Nanobody design against a Shewanella DUF2314 protein

The target is a DUF2314 domain-containing protein from Shewanella, and the sequence used may cover just one domain of it.

Target sequence: MIALRAGPLKALLRSNAAHSLSVKDTMVEFELESGEQLHAEAPDTFWIPPLDARQSLSSGDIVKLVFRIEEDGEVNVERMWVVVKEATAKGYVGILDNDPYCTDQIQAGLELEFAPKHIIDIYADD

The binder is a 113-residue nanobody. Both chains are numbered sequentially, without an antibody numbering scheme.

Starting binder sequence: DVQLQASGGGSVQAGGSLRLSCVASQNISDFIVMGWYRQVPGSQRERVALILSRTIIYAGSVEGRFTISRDNAKNSIYLQMNNLKPEDSAVYYCRAVDRRSYWGQGTQVTVSS

Modelled complex:
Amino acid sequence: MIALRAGPLKALLRSNAAHSLSVKDTMVEFELESGEQLHAEAPDTFWIPPLDARQSLSSGDIVKLVFRIEEDGEVNVERMWVVVKEATAKGYVGILDNDPYCTDQIQAGLELEFAPKHIIDIYADD
Amino acid sequence: DVQLQASGGGSVQAGGSLRLSCVASQNISDFIVMGWYRQVPGSQRERVALILSRTIIYAGSVEGRFTISRDNAKNSIYLQMNNLKPEDSAVYYCRAVDRRSYWGQGTQVTVSS
């Protein structure tokens, strides 16, 4: 189980794959951006689901998170889908469903922790 | 516009099997989610199985008996339904989602005791 640490660009995350490519010359780091903070900074243009919806998810729900990815000094931000595995006392554990465009050092299948504040969208069963 | 064509329904006795097919009019790798839903008259449409880029999600009532799969070369998803029960009787719909949601026409599954 891989735990995501909120923090600066130096945070390291290891893939669920058997091999880490985080060596001295090539290092990939990521953190989740706060959707609540993004909304607060642009309330008229960046909307997120209501808190009660973001707090009431269960296994199998599908959410969108904002990944801030740094590789070799370059920062890319990608919005990616994550499937909720389970609720926790502080939020959720989920599994990344798609590969980022900007790097092959993070792949679908990555397990990560996140909180309701990170959720920017929730998949709807129409 | 995206077209989804569902087929493979029919009548079987309990314990039997059916395989549903859903063919899309475009490359299915373009969709974020595809899946199967079912509806009994007078009830809400319910999720049966979803297939995402990496993840497969089943409703609890079908897990272990149903298998969703994808064939990108045929622009198709499938639902293999084994050990069918009368409560599986419904109209089954396939769905695909990119920025919009697309539904196929249903295919009837009837399971007799």
């Amino acid at each position: 189980m891989i735990a995501l640490r909120a923090g600066p660009l130096k945070a390291l995350l290891r893939s669920n794959a058997a091999h880490s490519l985080s060596v001295k010359d090539t290092m990939v780091e990521f953190e989740l951006e706060s959707g609540e903070q993004l909304h607060a900074e642009a309330p008229d243009t960046f909307w997120i689901p209501p808190l009660d919806a973001r707090q009431s998810l269960s296994s199998g729900d599908i959410v969108k998170l904002v990944f801030r990815i740094e590789e070799d000094g370059e920062v890319n931000v990608e919005r990616m889908w994550v499937v909720v595995k389970e609720a926790t006392a502080k939020g959720y554990v989920g599994i990344l469903d798609n590969d980022p465009y900007c790097t092959d050092q993070i792949q679908a299948g990555l397990e990560l922790e996140f909180a309701p504040k990170h959720i920017i969208d929730i998949y709807a069963d129409d | 516009d995206v077209q989804l064509q569902a087929s493979g329904g029919g009548s079987v006795q309990a314990g039997g099997s059916l395989r549903l097919s859903c063919v899309a009019s475009q490359n299915i790798s373009d969709f974020i989610v595809m899946g199967w839903y079912r509806q009994v008259p007078g009830s809400q449409r319910e999720r049966v199985a979803l297939i995402l880029s990496r993840t497969i999600i089943y409703a609890g009532s079908v897990e272990g008996r149903f298998t969703i799969s994808r064939d990108n070369a045929k622009n198709s998803i499938y639902l293999q339904m084994n050990n069918l029960k009368p409560e599986d009787s419904a109209v089954y719909y396939c769905r695909a989602v990119d920025r919009r949601s697309y539904w196929g026409q249903g295919t009837q599954v009837t399971v007799s005791s």

The site spans target strand residues Gly60, Ile62, Trp81, Val83, Ile95, Leu96 and Gly109, and loop residues Asp97, Asn98, Ala108 and Tyr123 to Asp126. The starting binder's CDR2 lies around target Asp97, while its CDR3 and framework meet the stretch beginning at target Tyr123.

All structures here, and all gains, losses and neutral effects, are computed estimates rather than measurements. Each trial makes substitutions in the parent, meaning the best binder so far, and is compared with it.

Trial 1. Leu52Phe replaces a CDR2 leucine that rests against target Ile62 and Asp97. Engineered into the parent, it is predicted to loosen binding greatly. The variant has no reliable placement on the target, possibly because a rigid ring does not fit the space that leucine fills.

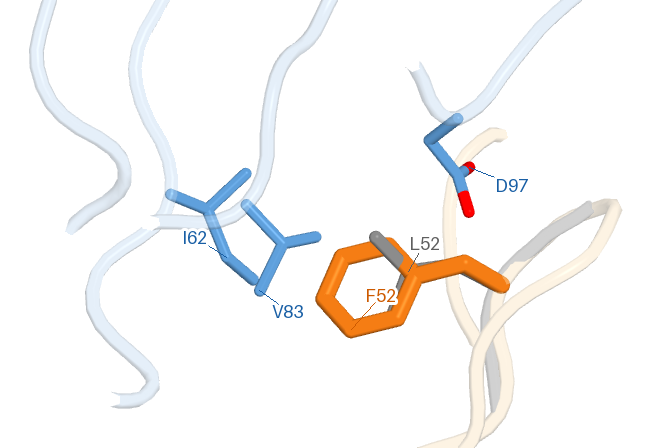
Leu52Phe overlaid on the parent's pose near target Ile62, Val83 and Asp97, with the old side chain gray, the new one orange and target residues blue. In every panel, a dashed line is a polar contact in that particular model; the description keeps to bonds found in a majority of the models.

Trial 2. Asp30Arg + Ser53Pro + Thr55Gly changes a CDR1 residue with no steady contact and two CDR2 residues whose backbones hydrogen bond to target Asp97. Thr55 also bonds to Asp97 through its side chain and touches target Val83. With these substitutions, predicted affinity falls sharply, and the pose becomes uncertain. Proline lacks a backbone NH and glycine lacks the hydroxyl, so either could weaken the hold on Asp97, but their effects are not separated.

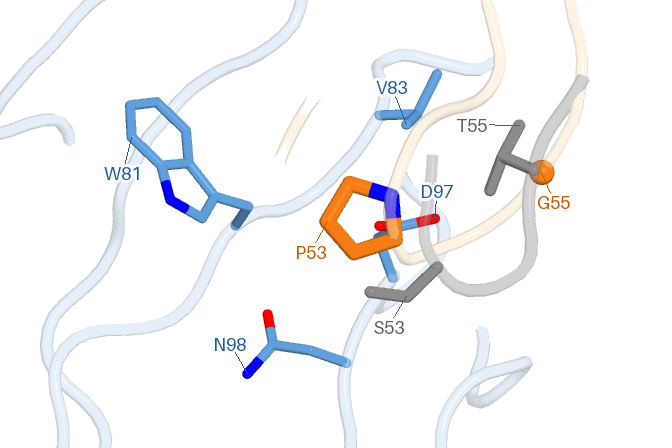
Ser53Pro and Thr55Gly overlaid on the parent's pose near target Trp81, Val83, Asp97 and Asn98.

Trial 3. Ile57Met + Arg95Glu + Ser101Lys alters Ile57, which covers target Gly60, Ile62 and Val83, and two CDR3 residues. Arg95 hydrogen bonds to target Tyr123 and the Ala124 backbone and touches Asp126, whereas Ser101 makes no steady contact. The variant's modelled hold is much weaker, with no dependable pose. A glutamate near target Asp125 and Asp126 could be repelled, although the other substitutions may contribute.

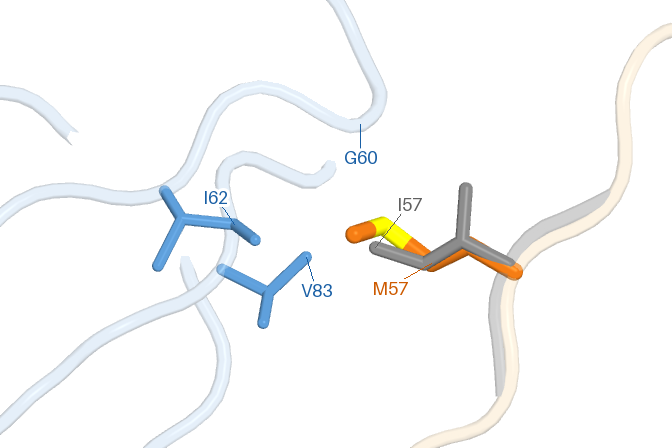
Ile57Met overlaid on the parent's pose near target Gly60, Ile62 and Val83.

Trial 4. Ser101Tyr changes only that CDR3 serine, which has no regular partner on the target. Carrying it, the binder is greatly improved in predicted binding and becomes the parent. Tyr101 lies against target Ala124 and hydrogen bonds to its backbone, and binder Leu50 gains contact with target Tyr123. The longer side chain probably spans a gap that serine cannot.

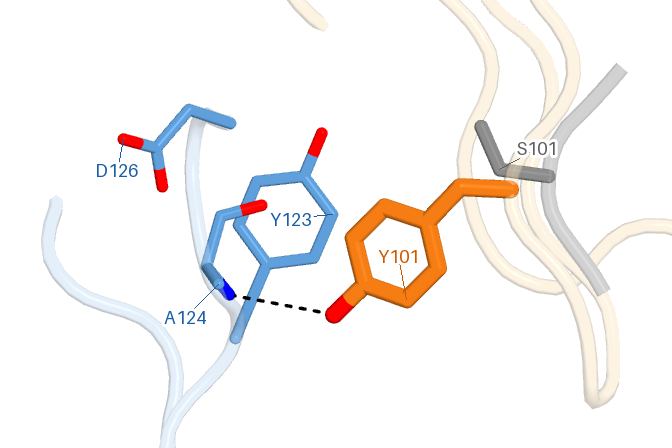
Ser101Tyr with target Tyr123, Ala124 and Asp126.

Trial 5. Leu52Arg + Arg54Met + Tyr101Ala replaces the leucine beside target Ile62 and Asp97, and the tyrosine bonded to target Ala124. It also replaces Arg54, which touches target Ala108 and makes a backbone hydrogen bond to Asp97. Together they are predicted to loosen binding severely, leaving no trustworthy pose. Placing a charge against Ile62 and losing the reach to Ala124 are both plausible causes.

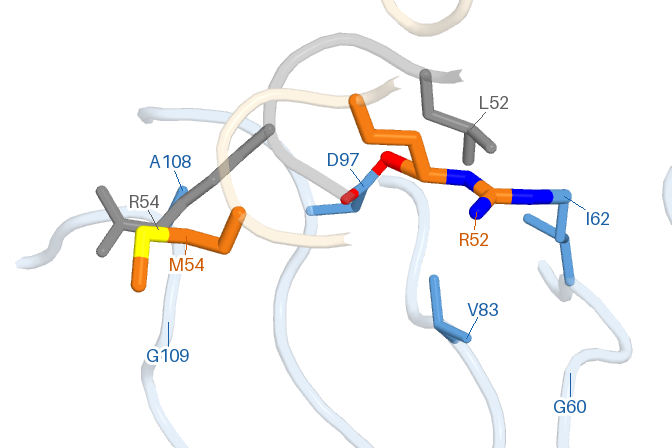
Leu52Arg and Arg54Met with target Ile62, Val83, Asp97, Ala108 and Gly109.

Trial 6. Leu50Glu changes the CDR2 leucine that leans on target Tyr123. Affinity is expected to drop steeply, and the binder's position is no longer well defined. A carboxylate is probably a poor substitute for a nonpolar contact with the ring, particularly near the target's acidic residues.

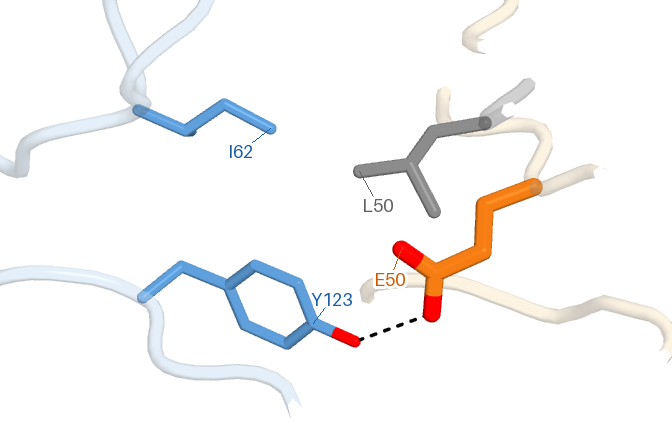
Leu50Glu with target Ile62 and Tyr123.

Trial 7. Thr55Tyr replaces the threonine that touches target Val83 and bonds to Asp97 through both backbone and side chain. In this variant, the predicted hold is much weaker. Tyr55 keeps the backbone bond and meets target Ile95, but loses the side-chain bond and the Val83 contact. Its hydroxyl probably sits too far out to serve Asp97.

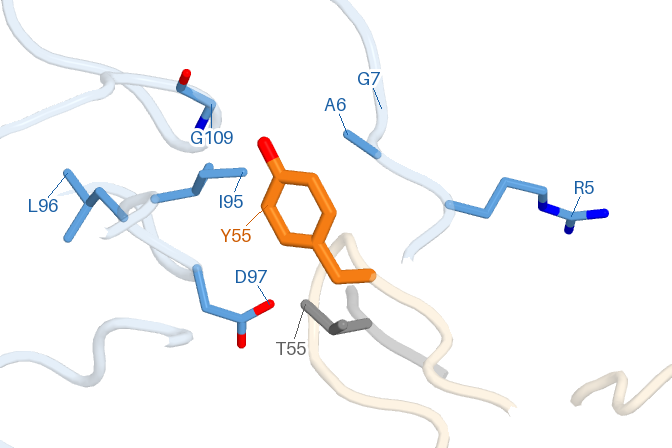
Thr55Tyr with target Ile95, Leu96, Asp97 and Gly109.

Trial 8. Val33Met + Leu52Tyr + Ser53Asp alters the CDR1 contact with target Tyr123, the leucine against target Ile62 and Asp97, and a serine whose backbone bonds to Asp97. Carrying all three, the binder is heavily impaired in predicted binding and finds no clear pose. A ring at 52 echoes trial 1, and Asp53 brings like charge toward Asp97, but no single cause is isolated.

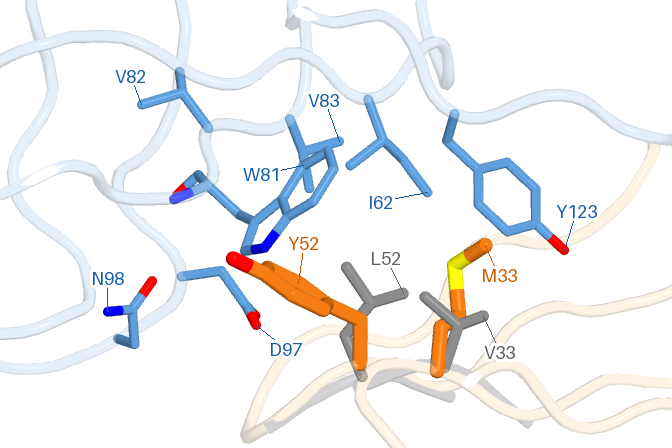
Val33Met and Leu52Tyr overlaid on the parent's pose near target Ile62, Trp81, Asp97 and Tyr123.

Trial 9. Leu52Pro again replaces the leucine touching target Ile62 and Asp97. In the parent, it is predicted to loosen binding greatly, and no convincing complex emerges. Proline offers less reach and constrains the backbone, which suggests that simply avoiding bulk is not enough here.

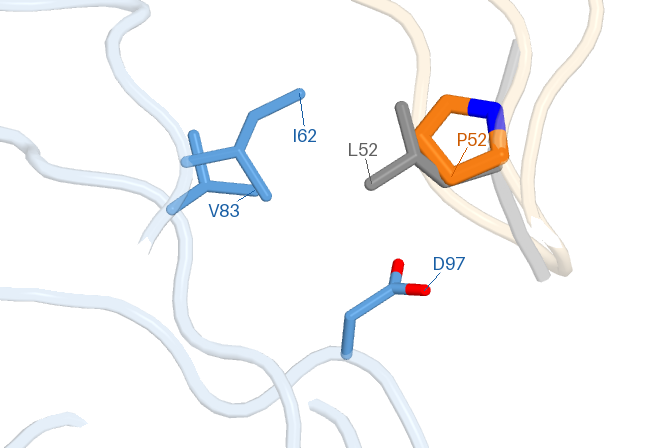
Leu52Pro overlaid on the parent's pose near target Ile62, Val83 and Asp97.

Trial 10. Ser53Tyr + Arg95Phe + Tyr101Gln changes the serine whose backbone bonds to target Asp97 and both residues bonded to the target Ala124 backbone. Arg95 also bonds to target Tyr123 and touches Asp125. Predicted affinity decreases sharply, and the placement is unreliable. Phenylalanine cannot supply arginine's hydrogen bonds or charge, though the loss may come from any of the three.

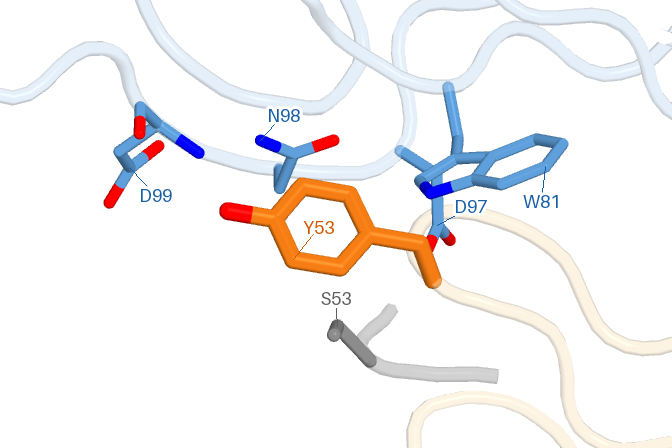
Ser53Tyr overlaid on the parent's pose near target Trp81, Asp97, Asn98 and Asp99.

Trial 11. Arg54Tyr replaces the arginine that touches target Ala108 and bonds to Asp97 through its backbone. The variant's predicted hold is stronger, and it becomes the parent. Tyr54 keeps the backbone bond and lies across target Ile95, Asp97, Ala108 and Gly109. A flat ring probably covers this largely nonpolar patch better than a flexible, charged chain.

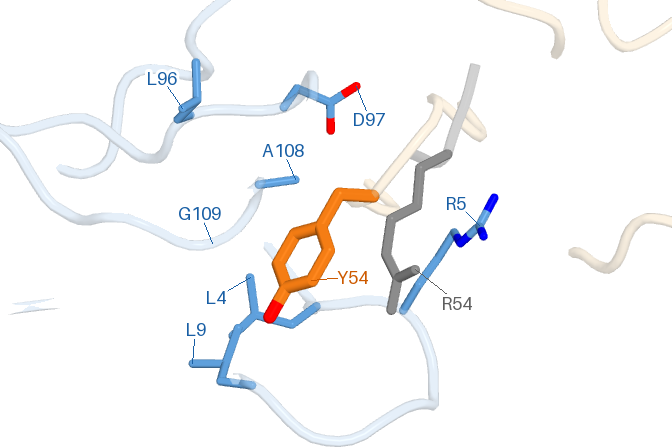
Arg54Tyr with target Leu96, Asp97, Ala108 and Gly109.

Trial 12. Leu52Trp puts tryptophan in place of the leucine next to target Ile62 and Asp97. Carrying it, the binder is severely impaired in modelled binding, with no settled pose. Alongside the phenylalanine and proline results, this suggests a space closely matched to leucine's size and shape.

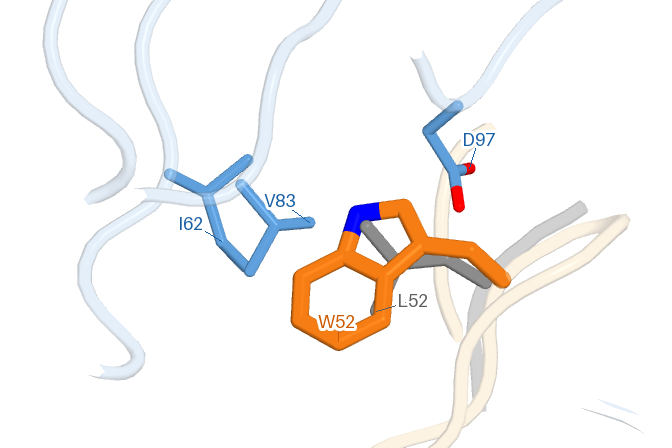
Leu52Trp overlaid on the parent's pose near target Ile62, Val83 and Asp97.

Trial 13. Thr55Ser removes a methyl group from the residue that touches target Val83 and bonds to Asp97. It is predicted to leave binding about the same, and the parent is retained. Ser55 loses the Val83 contact but keeps its backbone and side-chain bonds to Asp97. The short hydroxyl therefore seems to matter more than the methyl.

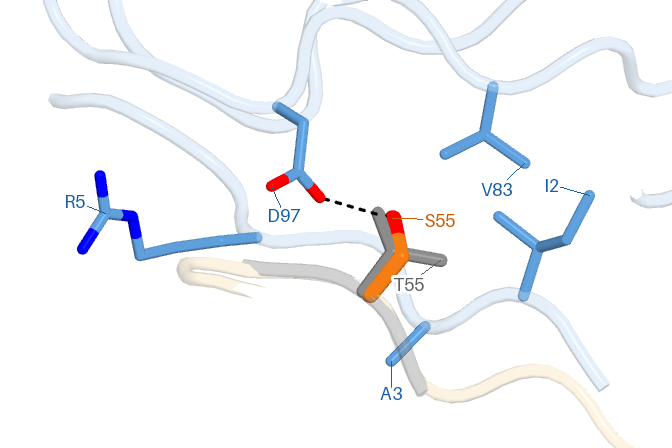
Thr55Ser with target Arg5, Val83 and Asp97.

Trial 14. Tyr54Trp enlarges the ring that covers target Ile95, Asp97, Ala108 and Gly109. Predicted affinity stays roughly put, so the parent keeps tyrosine. Trp54 trades target Ile95 for Arg5 and retains the other contacts, including the backbone bond to Asp97. Either ring appears to cover the patch adequately.

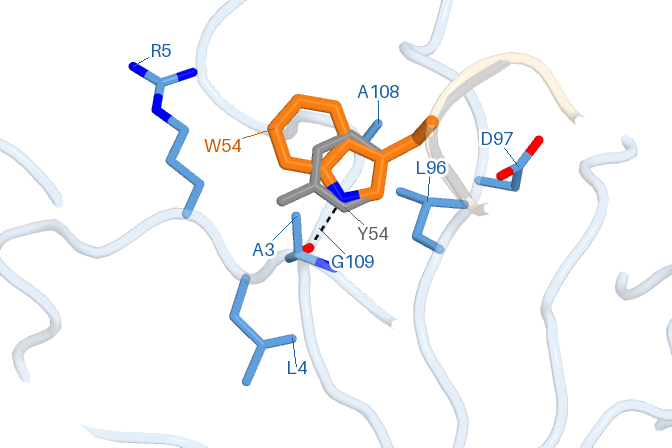
Tyr54Trp with target Arg5, Asp97, Ala108 and Gly109.

Trial 15. Tyr54Gly removes the side chain lying over target Ile95, Asp97, Ala108 and Gly109. The variant's computed hold is far weaker, and its pose is in doubt. Glycine would leave the patch bare and may make the loop around Asp97 too flexible.

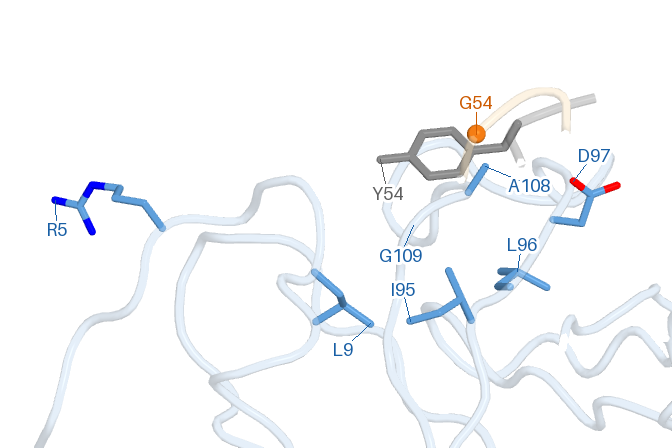
Tyr54Gly with target Ile95, Asp97, Ala108 and Gly109.

Trial 16. Thr55Pro replaces the threonine that meets target Val83 and hydrogen bonds to Asp97. Carrying it, the binder is greatly impaired in predicted binding and cannot be placed with confidence. Proline has neither a backbone NH nor a hydroxyl, so it presumably forfeits both ways of holding Asp97.

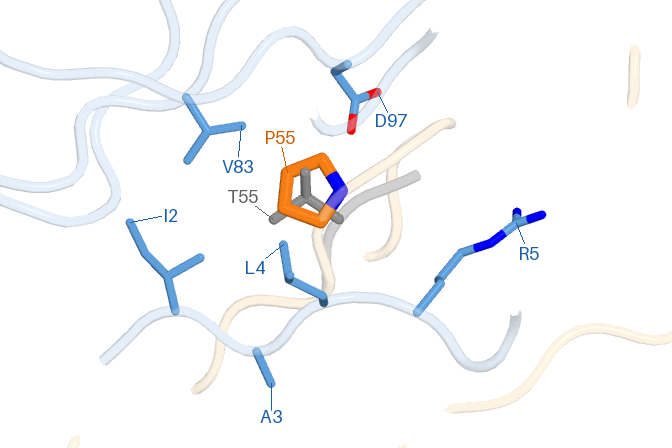
Thr55Pro overlaid on the parent's pose near target Arg5, Val83 and Asp97.

Trial 17. Leu50Met exchanges the leucine against target Tyr123 for another nonpolar residue. Engineered into the parent, it is predicted to loosen binding greatly. Met50 still touches Tyr123, but binder Tyr37 loses its hydrogen bond to that residue. Meanwhile, binder Arg95 gains a salt bridge to target Asp125, and Tyr101 regains a bond to the Ala124 backbone that the current parent lacks. These mixed changes do not readily explain so large a loss.

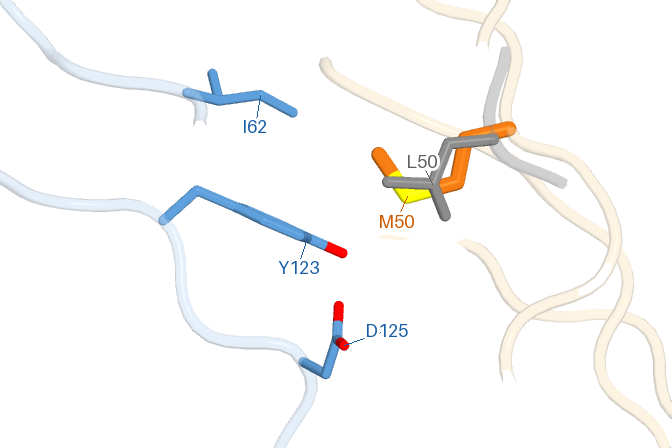
Leu50Met with target Ile62, Tyr123 and Asp125.

Trial 18. Ser53Pro + Tyr54Arg + Thr55Ser changes all three residues whose backbones bond to target Asp97, including the ring over Ile95, Ala108 and Gly109 and the threonine beside Val83. Affinity is expected to decrease sharply. Pro53 only grazes Asp97, Arg54 keeps just its backbone bond and the Ala108 contact, and Ser55 keeps its bonds. Binder Tyr101 again bonds to target Ala124. Since Thr55Ser is neutral alone, the loss probably reflects the missing bond at 53, the reversal of trial 11, or both.

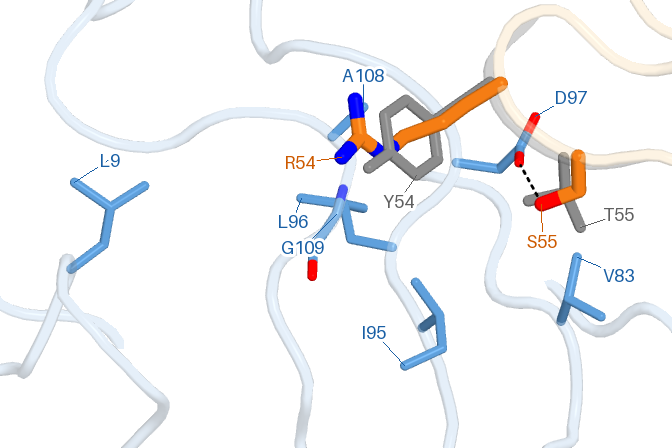
Tyr54Arg and Thr55Ser with target Val83, Ile95, Asp97, Ala108 and Gly109.

Trial 19. Ile32Met + Thr55Ser + Tyr101Lys alters the CDR1 contact with target Trp81, the threonine at target Val83 and Asp97, and a tyrosine that now only brushes target Ala124. The variant's predicted hold is stronger, and it becomes the parent. Met32 reaches target Tyr123 as well as Trp81, Ser55 keeps the Asp97 bonds, and Lys101 hydrogen bonds to the target Asp126 backbone. With Thr55Ser neutral alone, the gain probably comes from methionine's reach, lysine's suitability for an acidic stretch, or both.

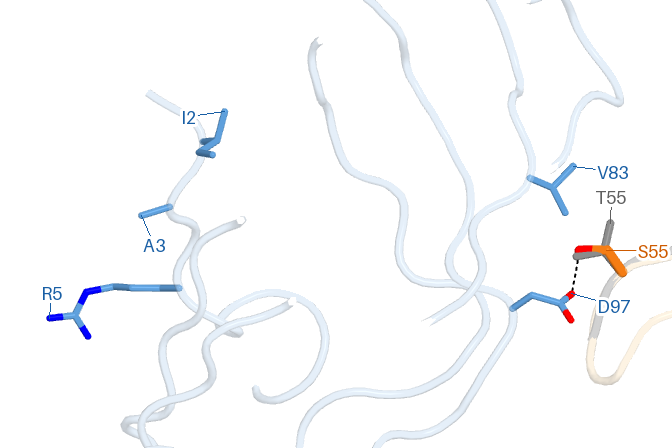
Thr55Ser with target Arg5, Val83 and Asp97.

The trial 19 variant is the best design overall. It differs from the start by Ile32Met + Arg54Tyr + Thr55Ser + Ser101Lys and is predicted to bind far better, with a confidently modelled interface.

Final binder sequence: DVQLQASGGGSVQAGGSLRLSCVASQNISDFMVMGWYRQVPGSQRERVALILSYSIIYAGSVEGRFTISRDNAKNSIYLQMNNLKPEDSAVYYCRAVDRRKYWGQGTQVTVSS

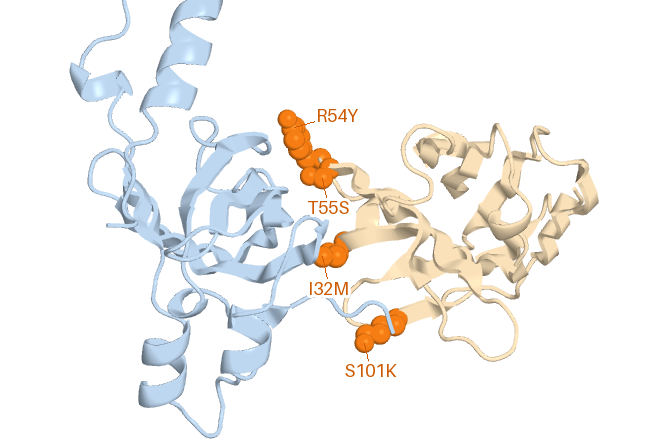
The final complex, with the target pale blue, the binder pale orange and side chains that differ from the start as orange spheres.

Around target Asp97, the predictions favor backbone hydrogen bonds from binder positions 53 to 55, with serine or threonine at 55. They favor tyrosine or tryptophan at 54, over target Ala108 and Gly109, and leucine at 52, against target Ile62. Binder Ile57 covers the neighboring nonpolar surface, although it is never changed alone.

Around target Tyr123, they favor leucine at binder position 50, with Met32, Val33 and Val97 adding nonpolar contact. The target's acidic end is held by binder Tyr37, Arg47 and Arg95, whose importance is inferred mainly from their contacts. Position 101 appears to suit a long hydrogen bond donor, such as tyrosine or, in the final combination, lysine.

The predictions argue against aromatic residues or proline at 52, glycine at 54, proline or tyrosine at 55, and glutamate or even methionine at 50. Proline at 53 and loss of Arg95 also look unfavorable, though both are tested only in combinations.